Designing a minibinder against a DUF6438 domain

The target is a DUF6438 domain-containing protein from Erythrobacteraceae. Its site consists mostly of loops, with a few strand residues.

Target sequence: MKPAASIAVLAFSVAACATTPVQPADVPGPLLIFETGPCFGFCPVFAMTVSPDGRGQFTGTAFTAVLGERNFEVTPAQYEAFRLRLAPYRPDTSITYGYENCDGPVATDAPTVTAGWSQAGGESVSLEWYMGCRQPGLAENPDAIYGAWRELPAVARLVGFDDKRATYGRGD

Starting binder, 67 residues in three helices: MVSRRELMDLQYEFQLKYQEELGEPIGPDNAEEFMKDFFEDLVKKGILTEEEKEKLYKEMYDKYLGQ

The site includes the target's Pro38-Cys39-Phe40-Gly41-Phe42 loop, the stretch from Thr61 to Leu67, and Tyr99, Asp109 and Phe161. All structures and outcomes here are computed, not measured, with each effect judged by comparing modelled interfaces. Each trial mutates the best design so far, called the parent.

1. What does I26Q do in the loop after the binder's first helix? It is predicted to be strongly deleterious. Ile26 rests against the target's Phe63, whereas the glutamine variant cannot be placed on the target with confidence. A polar amide may be a poor substitute for this hydrophobic support.

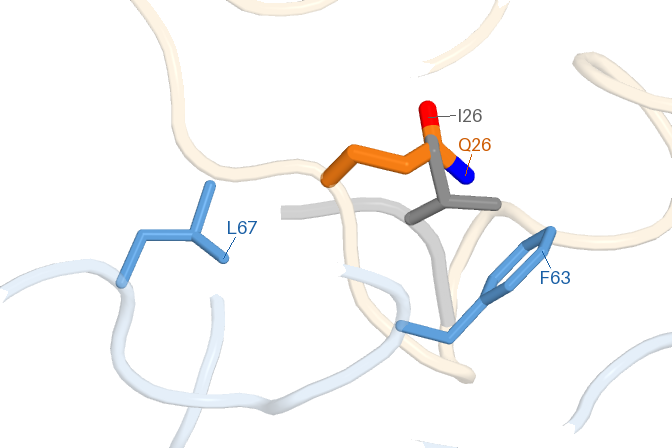
I26Q near the target's Phe63 and Leu67, with the old side chain gray, the new one orange and target residues blue. Only one of the repeated predictions is pictured each time, with dashes for its possible hydrogen bonds; only those that persist from model to model count as bonds in the text.

2. How does Q11W in helix 1 fare? It is predicted to boost binding greatly. Gln11 hydrogen-bonds to the backbone of the target's Gly41. Tryptophan keeps that bond and also lies against Phe40, Gly41 and Phe42, probably because its indole offers both a donor and a broad nonpolar face. Although the binder's Phe34 loses touch with the target's Phe63, this variant becomes the parent.

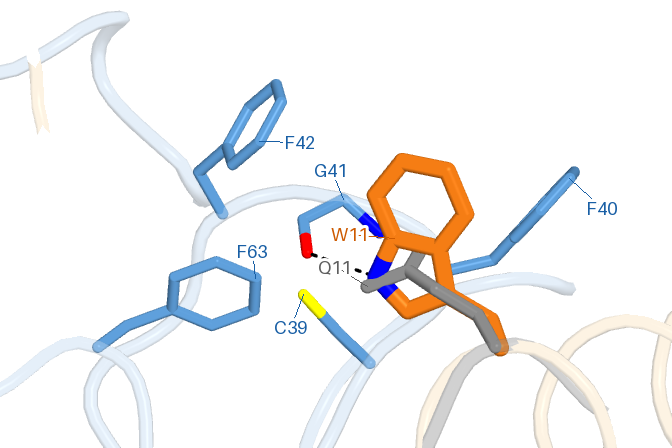
Q11W beside the target's Phe40, Gly41 and Phe42.

3. What happens with P25I in the binder's loop? The variant is inferior by the score. Isoleucine keeps proline's contacts with the target's Ala65 and Leu67 and adds Phe161, so the contacts do not explain the decline. Proline's rigid ring may help shape the loop.

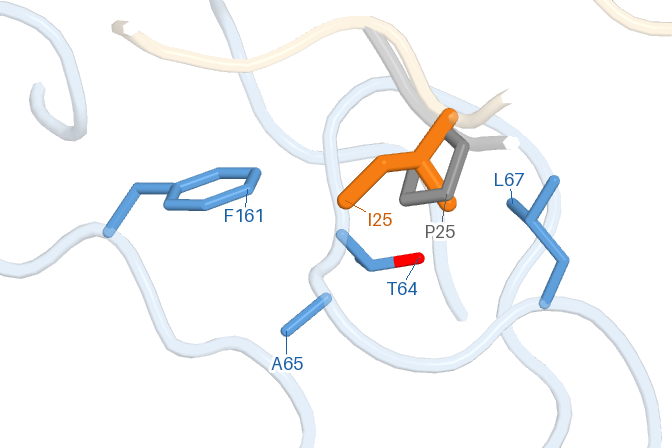
P25I with the target's Ala65, Leu67 and Phe161.

4. Does M8I in helix 1 change anything? It is predicted to be neutral. Like methionine, isoleucine meets the target's Cys39, Phe40 and Asp109, and it also reaches Pro38. Either nonpolar side chain seems adequate, and the parent keeps Met8.

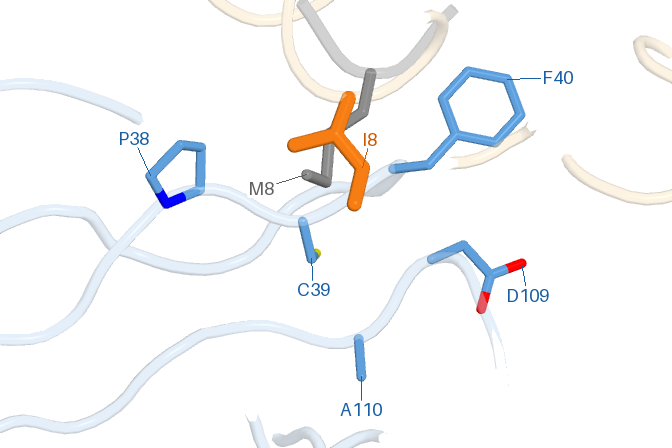
M8I among the target's Pro38, Cys39, Phe40 and Asp109.

5. What comes of F38W in helix 2? The score is essentially unchanged. The binder's Phe38 only grazes the target's Phe40, while tryptophan settles against it, and the binder's Tyr64 gains a hydrogen bond to that residue's backbone. The added contacts bring no evident advantage, so Phe38 stays.

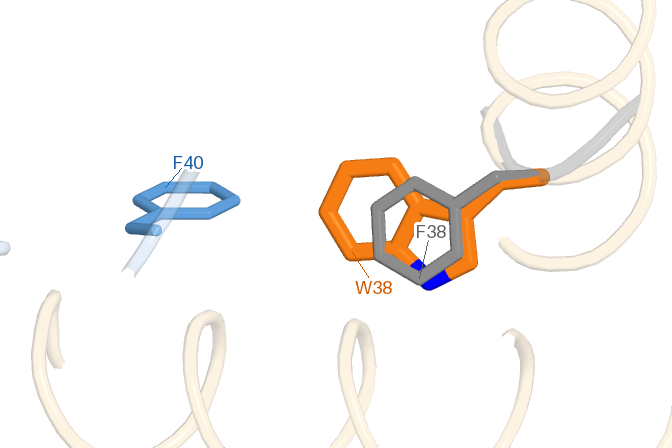
F38W next to the target's Phe40.

6. How does the design respond to L7F in helix 1? Predicted binding diminishes sharply. Both leucine and phenylalanine contact the target's Phe40, so the contacts alone give no explanation. A rigid, bulky ring may fit poorly where several binder side chains already surround Phe40.

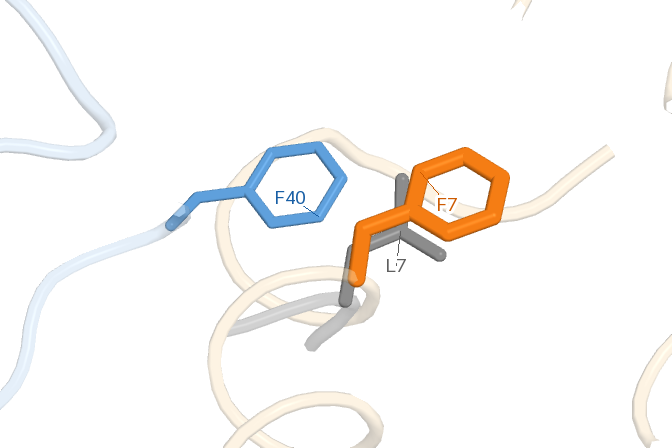
L7F alongside the target's Phe40.

7. What is the effect of Q19R, late in helix 1? It is predicted to be neutral and is not kept. Arginine, like glutamine, hydrogen-bonds to the backbone of the target's Thr61 and leans on Leu67. Either long polar side chain can apparently fill this role.

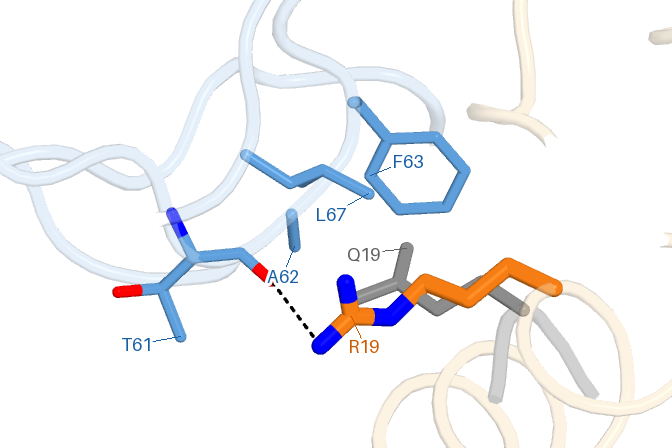
Q19R with the target's Thr61 and Leu67.

8. How does P25Y in the loop compare with the parent? It is far inferior by the score. Tyrosine retains the contacts with the target's Ala65 and Leu67 and adds Thr64. As with isoleucine, touching more of the target does not help, which again suggests that proline matters for loop shape.

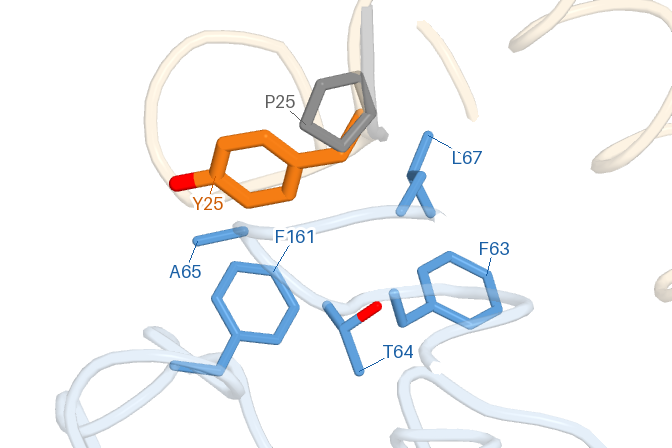
P25Y near the target's Thr64, Ala65 and Leu67.

9. What follows from Y12R in helix 1? Predicted binding stays about level. Tyr12 covers the target's Pro38 and Val45, while arginine meets only Pro38. The Val45 contact appears dispensable, though the parent retains tyrosine.

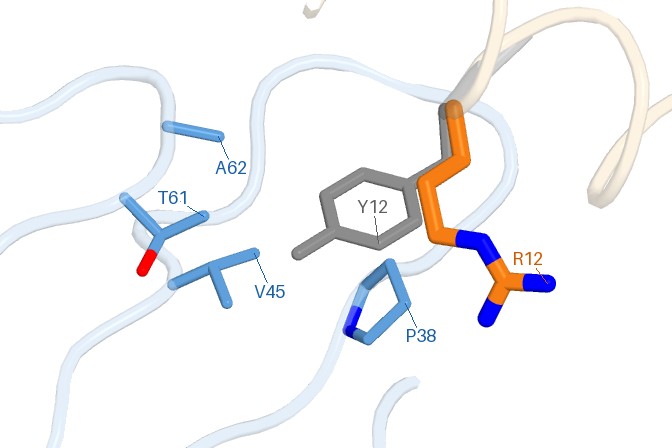
Y12R beside the target's Pro38 and Val45.

10. Does P28K in the binder's loop make a difference? It is predicted to be neutral. Pro28 sits against the target's Phe161 and Lys164, whereas lysine merely brushes Phe161. This proline seems more replaceable than Pro25, but it remains in the parent.

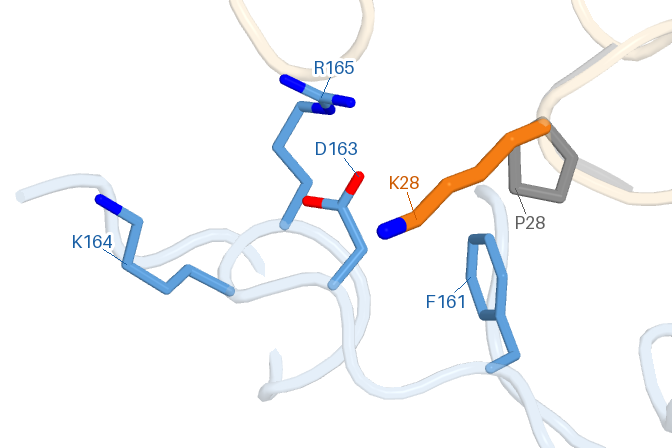
P28K near the target's Phe161 and Lys164.

11. What does M8Y/Q19H/P28D/F34W do across helix 1, the loop and helix 2? The combination is predicted to be strongly deleterious. In the parent, Met8 contacts the target's Cys39, Phe40 and Asp109, Gln19 meets Thr61 and Leu67, Pro28 meets Phe161 and Lys164, and Phe34 meets Phe42. The variant has no reliable placement, so its contacts are unknown and no single mutation can be blamed.

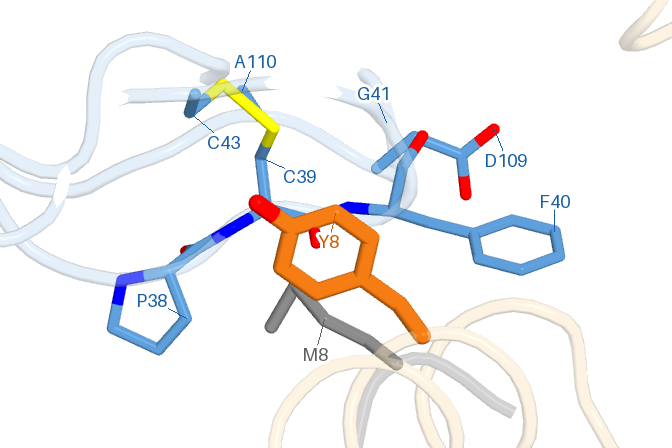
M8Y, with the variant laid onto the parent's pose, near the target's Cys39, Phe40 and Asp109.

12. How does G27F in the loop fare? It is predicted to be beneficial. Gly27 scarcely reaches the target's Phe161, but phenylalanine contacts Phe42, Phe161, Lys164 and Arg165. The binder's Tyr64 also gains a hydrogen bond to the backbone of the target's Phe40. The newly covered surface presumably outweighs the loss of Gln19's bond to the target's Thr61 and of Pro25's contacts with Ala65 and Leu67. This variant is the new parent.

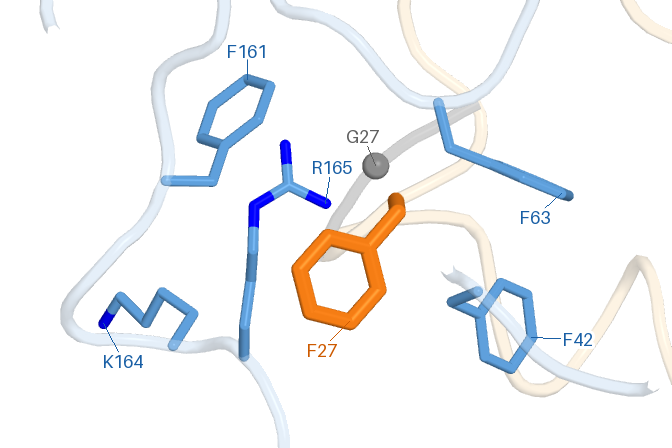
G27F among the target's Phe42, Phe161, Lys164 and Arg165.

13. What results from R4M/P25A/F27Y/Y64K, spanning helix 1, the loop and helix 3? The variant is far inferior by the score, and the binder shifts on the target. Met4 still touches the target's Phe40 and Thr108 but lacks arginine's salt bridge to Asp109. Ala25 loses proline's contact with the target's Phe161. Tyr27 hydrogen-bonds to the backbone of the target's Lys164 but leaves Phe42 and Phe161. Lys64 gives up tyrosine's bond to the target's Phe40 and its packing on Gly41 and Phe42. Any of these losses could contribute.

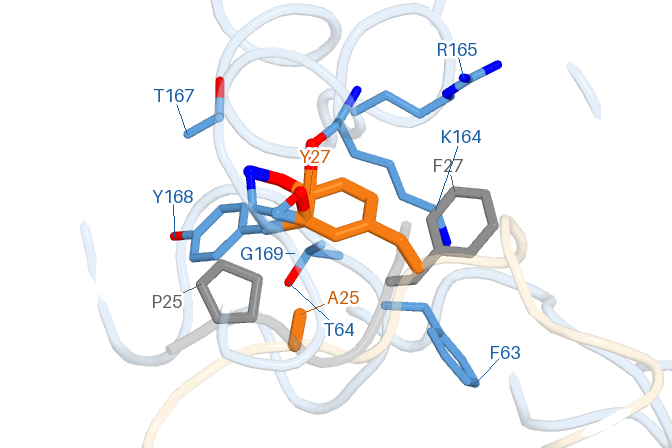
F27Y and P25A with the target's Thr64, Lys164, Arg165 and Thr167.

14. What about Q15W/F27G/M60K/L65F, in helix 1, the loop and helix 3? This set is predicted to boost binding. Trp15 keeps glutamine's contacts with the target's Ala62 and Phe63 and adds Phe42. Phe65 also reaches Phe42, where leucine has no consistent contact in the parent. Lys60 lies on the target's Phe40 as methionine does, but adds a hydrogen bond to its backbone and a salt bridge to Asp109.

Returning to Gly27 surrenders the ring's contacts, and the binder's Ile26 and Phe34 lose their packing on the target, while Gln19 regains its bond to the target's Thr61. The aromatic and charge pairings plausibly outweigh the losses, though none is tested alone. All four mutations pass into the new parent.

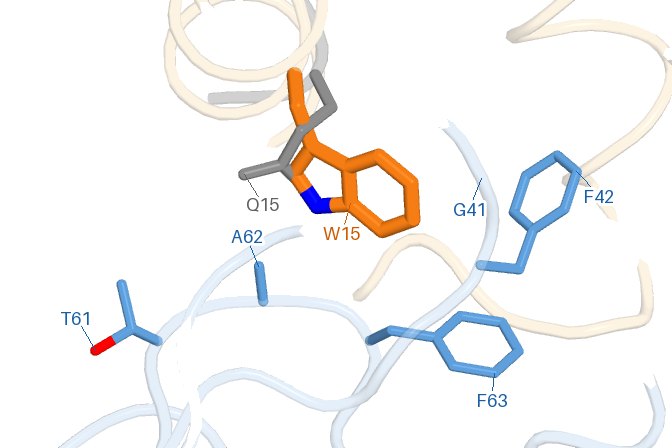
Q15W beside the target's Phe42, Ala62 and Phe63.

15. How does R5A, early in helix 1, affect the design? It is predicted to be neutral. Arg5 rests on the target's Tyr99, and alanine makes no lasting contact. This peripheral interaction seems to contribute little, and the parent stays as it is.

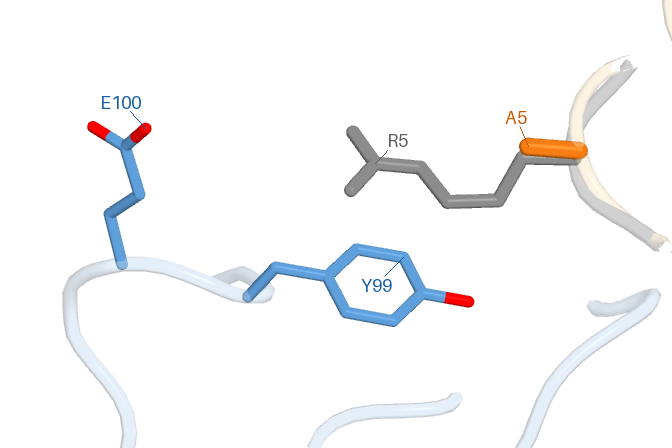
R5A near the target's Tyr99 and Glu100.

16. What is the outcome of W11Q/P25S/K60M/F65L, in helix 1, the loop and helix 3? Predicted binding diminishes greatly. Gln11 keeps the bond to the target's Gly41 but loses Phe42, and Met60 forfeits lysine's links to Asp109 and the Phe40 backbone. Ser25 hydrogen-bonds to the backbone of the target's Thr64 but leaves Ala65 and Phe161, while Leu65 still touches Phe42. The result agrees with the earlier single mutations at positions 11 and 25, but the effects cannot be separated.

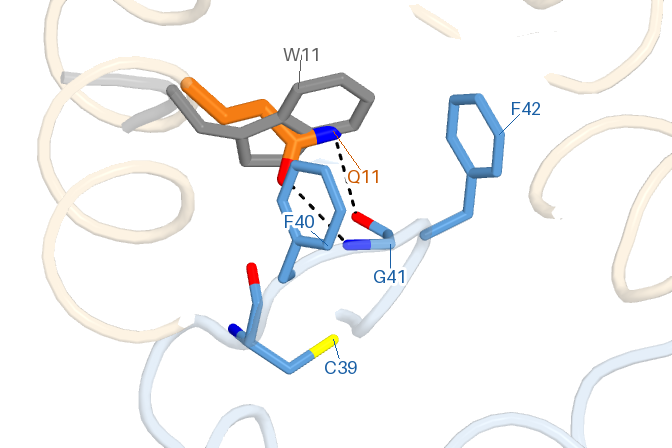
W11Q with the target's Phe40, Gly41 and Phe42.

17. What does Y12F in helix 1 do? The variant is level with the parent by the score and is not adopted. Phenylalanine covers the target's Pro38 and Val45 just as tyrosine does, so the hydroxyl appears unnecessary.

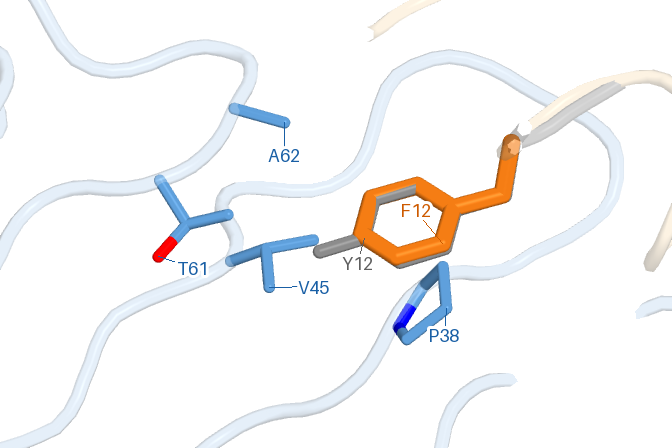
Y12F against the target's Pro38 and Val45.

18. How does L7Q in helix 1 turn out? It is predicted to be neutral, and Leu7 stays. Glutamine preserves the contact with the target's Phe40. Taken with L7F, tested on an earlier parent, this suggests that size and shape matter more here than polarity.

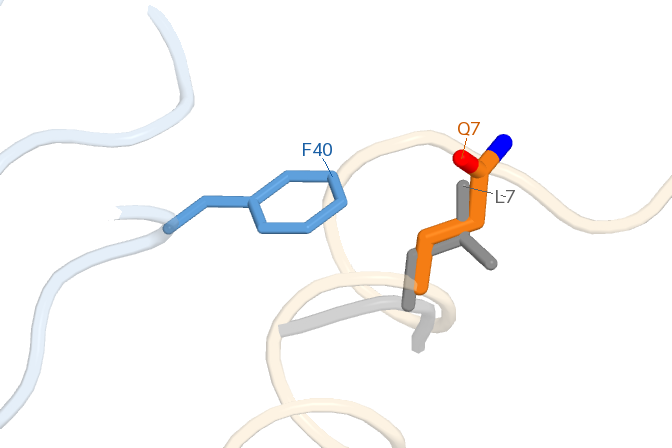
L7Q next to the target's Phe40.

19. Does E24F in the binder's loop alter the result? It too is predicted to be neutral and is not kept. Glutamate and phenylalanine both only skim the target's Leu67, so the ring probably has little to cover.

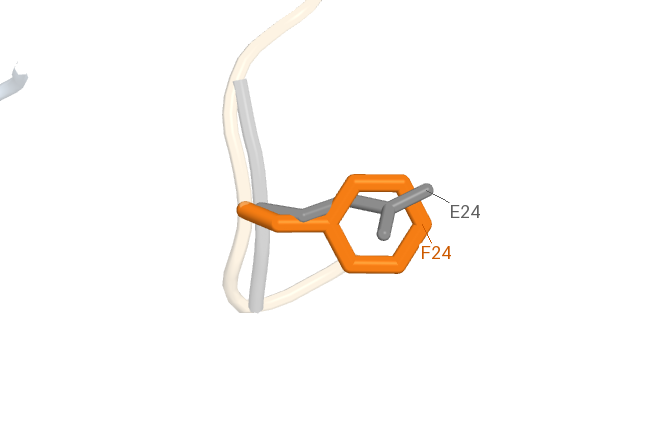
E24F, with no target residue close enough to be drawn.

The best design comes from trial 14 and differs from the start by Q11W/Q15W/M60K/L65F. It is far superior to the start by the score, and its interface is predicted with confidence.

Final sequence: MVSRRELMDLWYEFWLKYQEELGEPIGPDNAEEFMKDFFEDLVKKGILTEEEKEKLYKEKYDKYFGQ

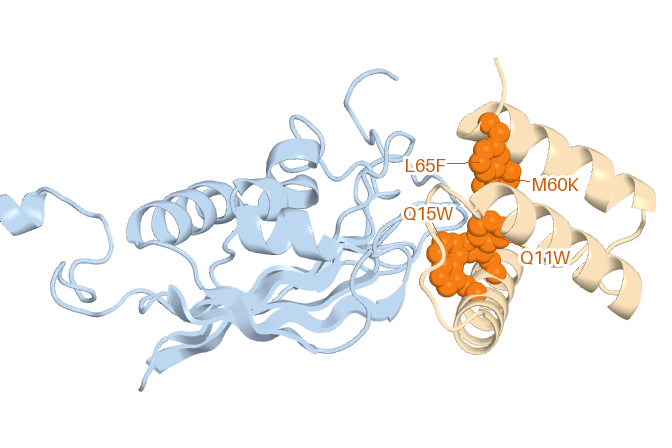
The final complex, with the target pale blue, the binder pale orange and side chains that differ from the start as orange spheres.

The predictions favor a binder that encloses the target's Phe40-Gly41-Phe42 loop in nonpolar side chains while hydrogen-bonding to its backbone. Trp11 does both and has the clearest individual support. Aromatic residues at binder positions 15, 64 and 65 cover the target's Phe42, and positive charges at 4 and 60 pair with Asp109, though these are tested only in combinations. In the binder's loop, the predictions favor proline at 25 and hydrophobic isoleucine at 26. Phenylalanine at 27 helps one parent but is absent from the best design.

Binder position 8 accepts methionine or isoleucine, and 19 accepts glutamine or arginine, while 5, 12, 24, 28 and 38 tolerate the single mutations tried. The changes to avoid, by these predictions, are a bulky ring at 7, replacement of Pro25, and a polar residue such as glutamine at 26.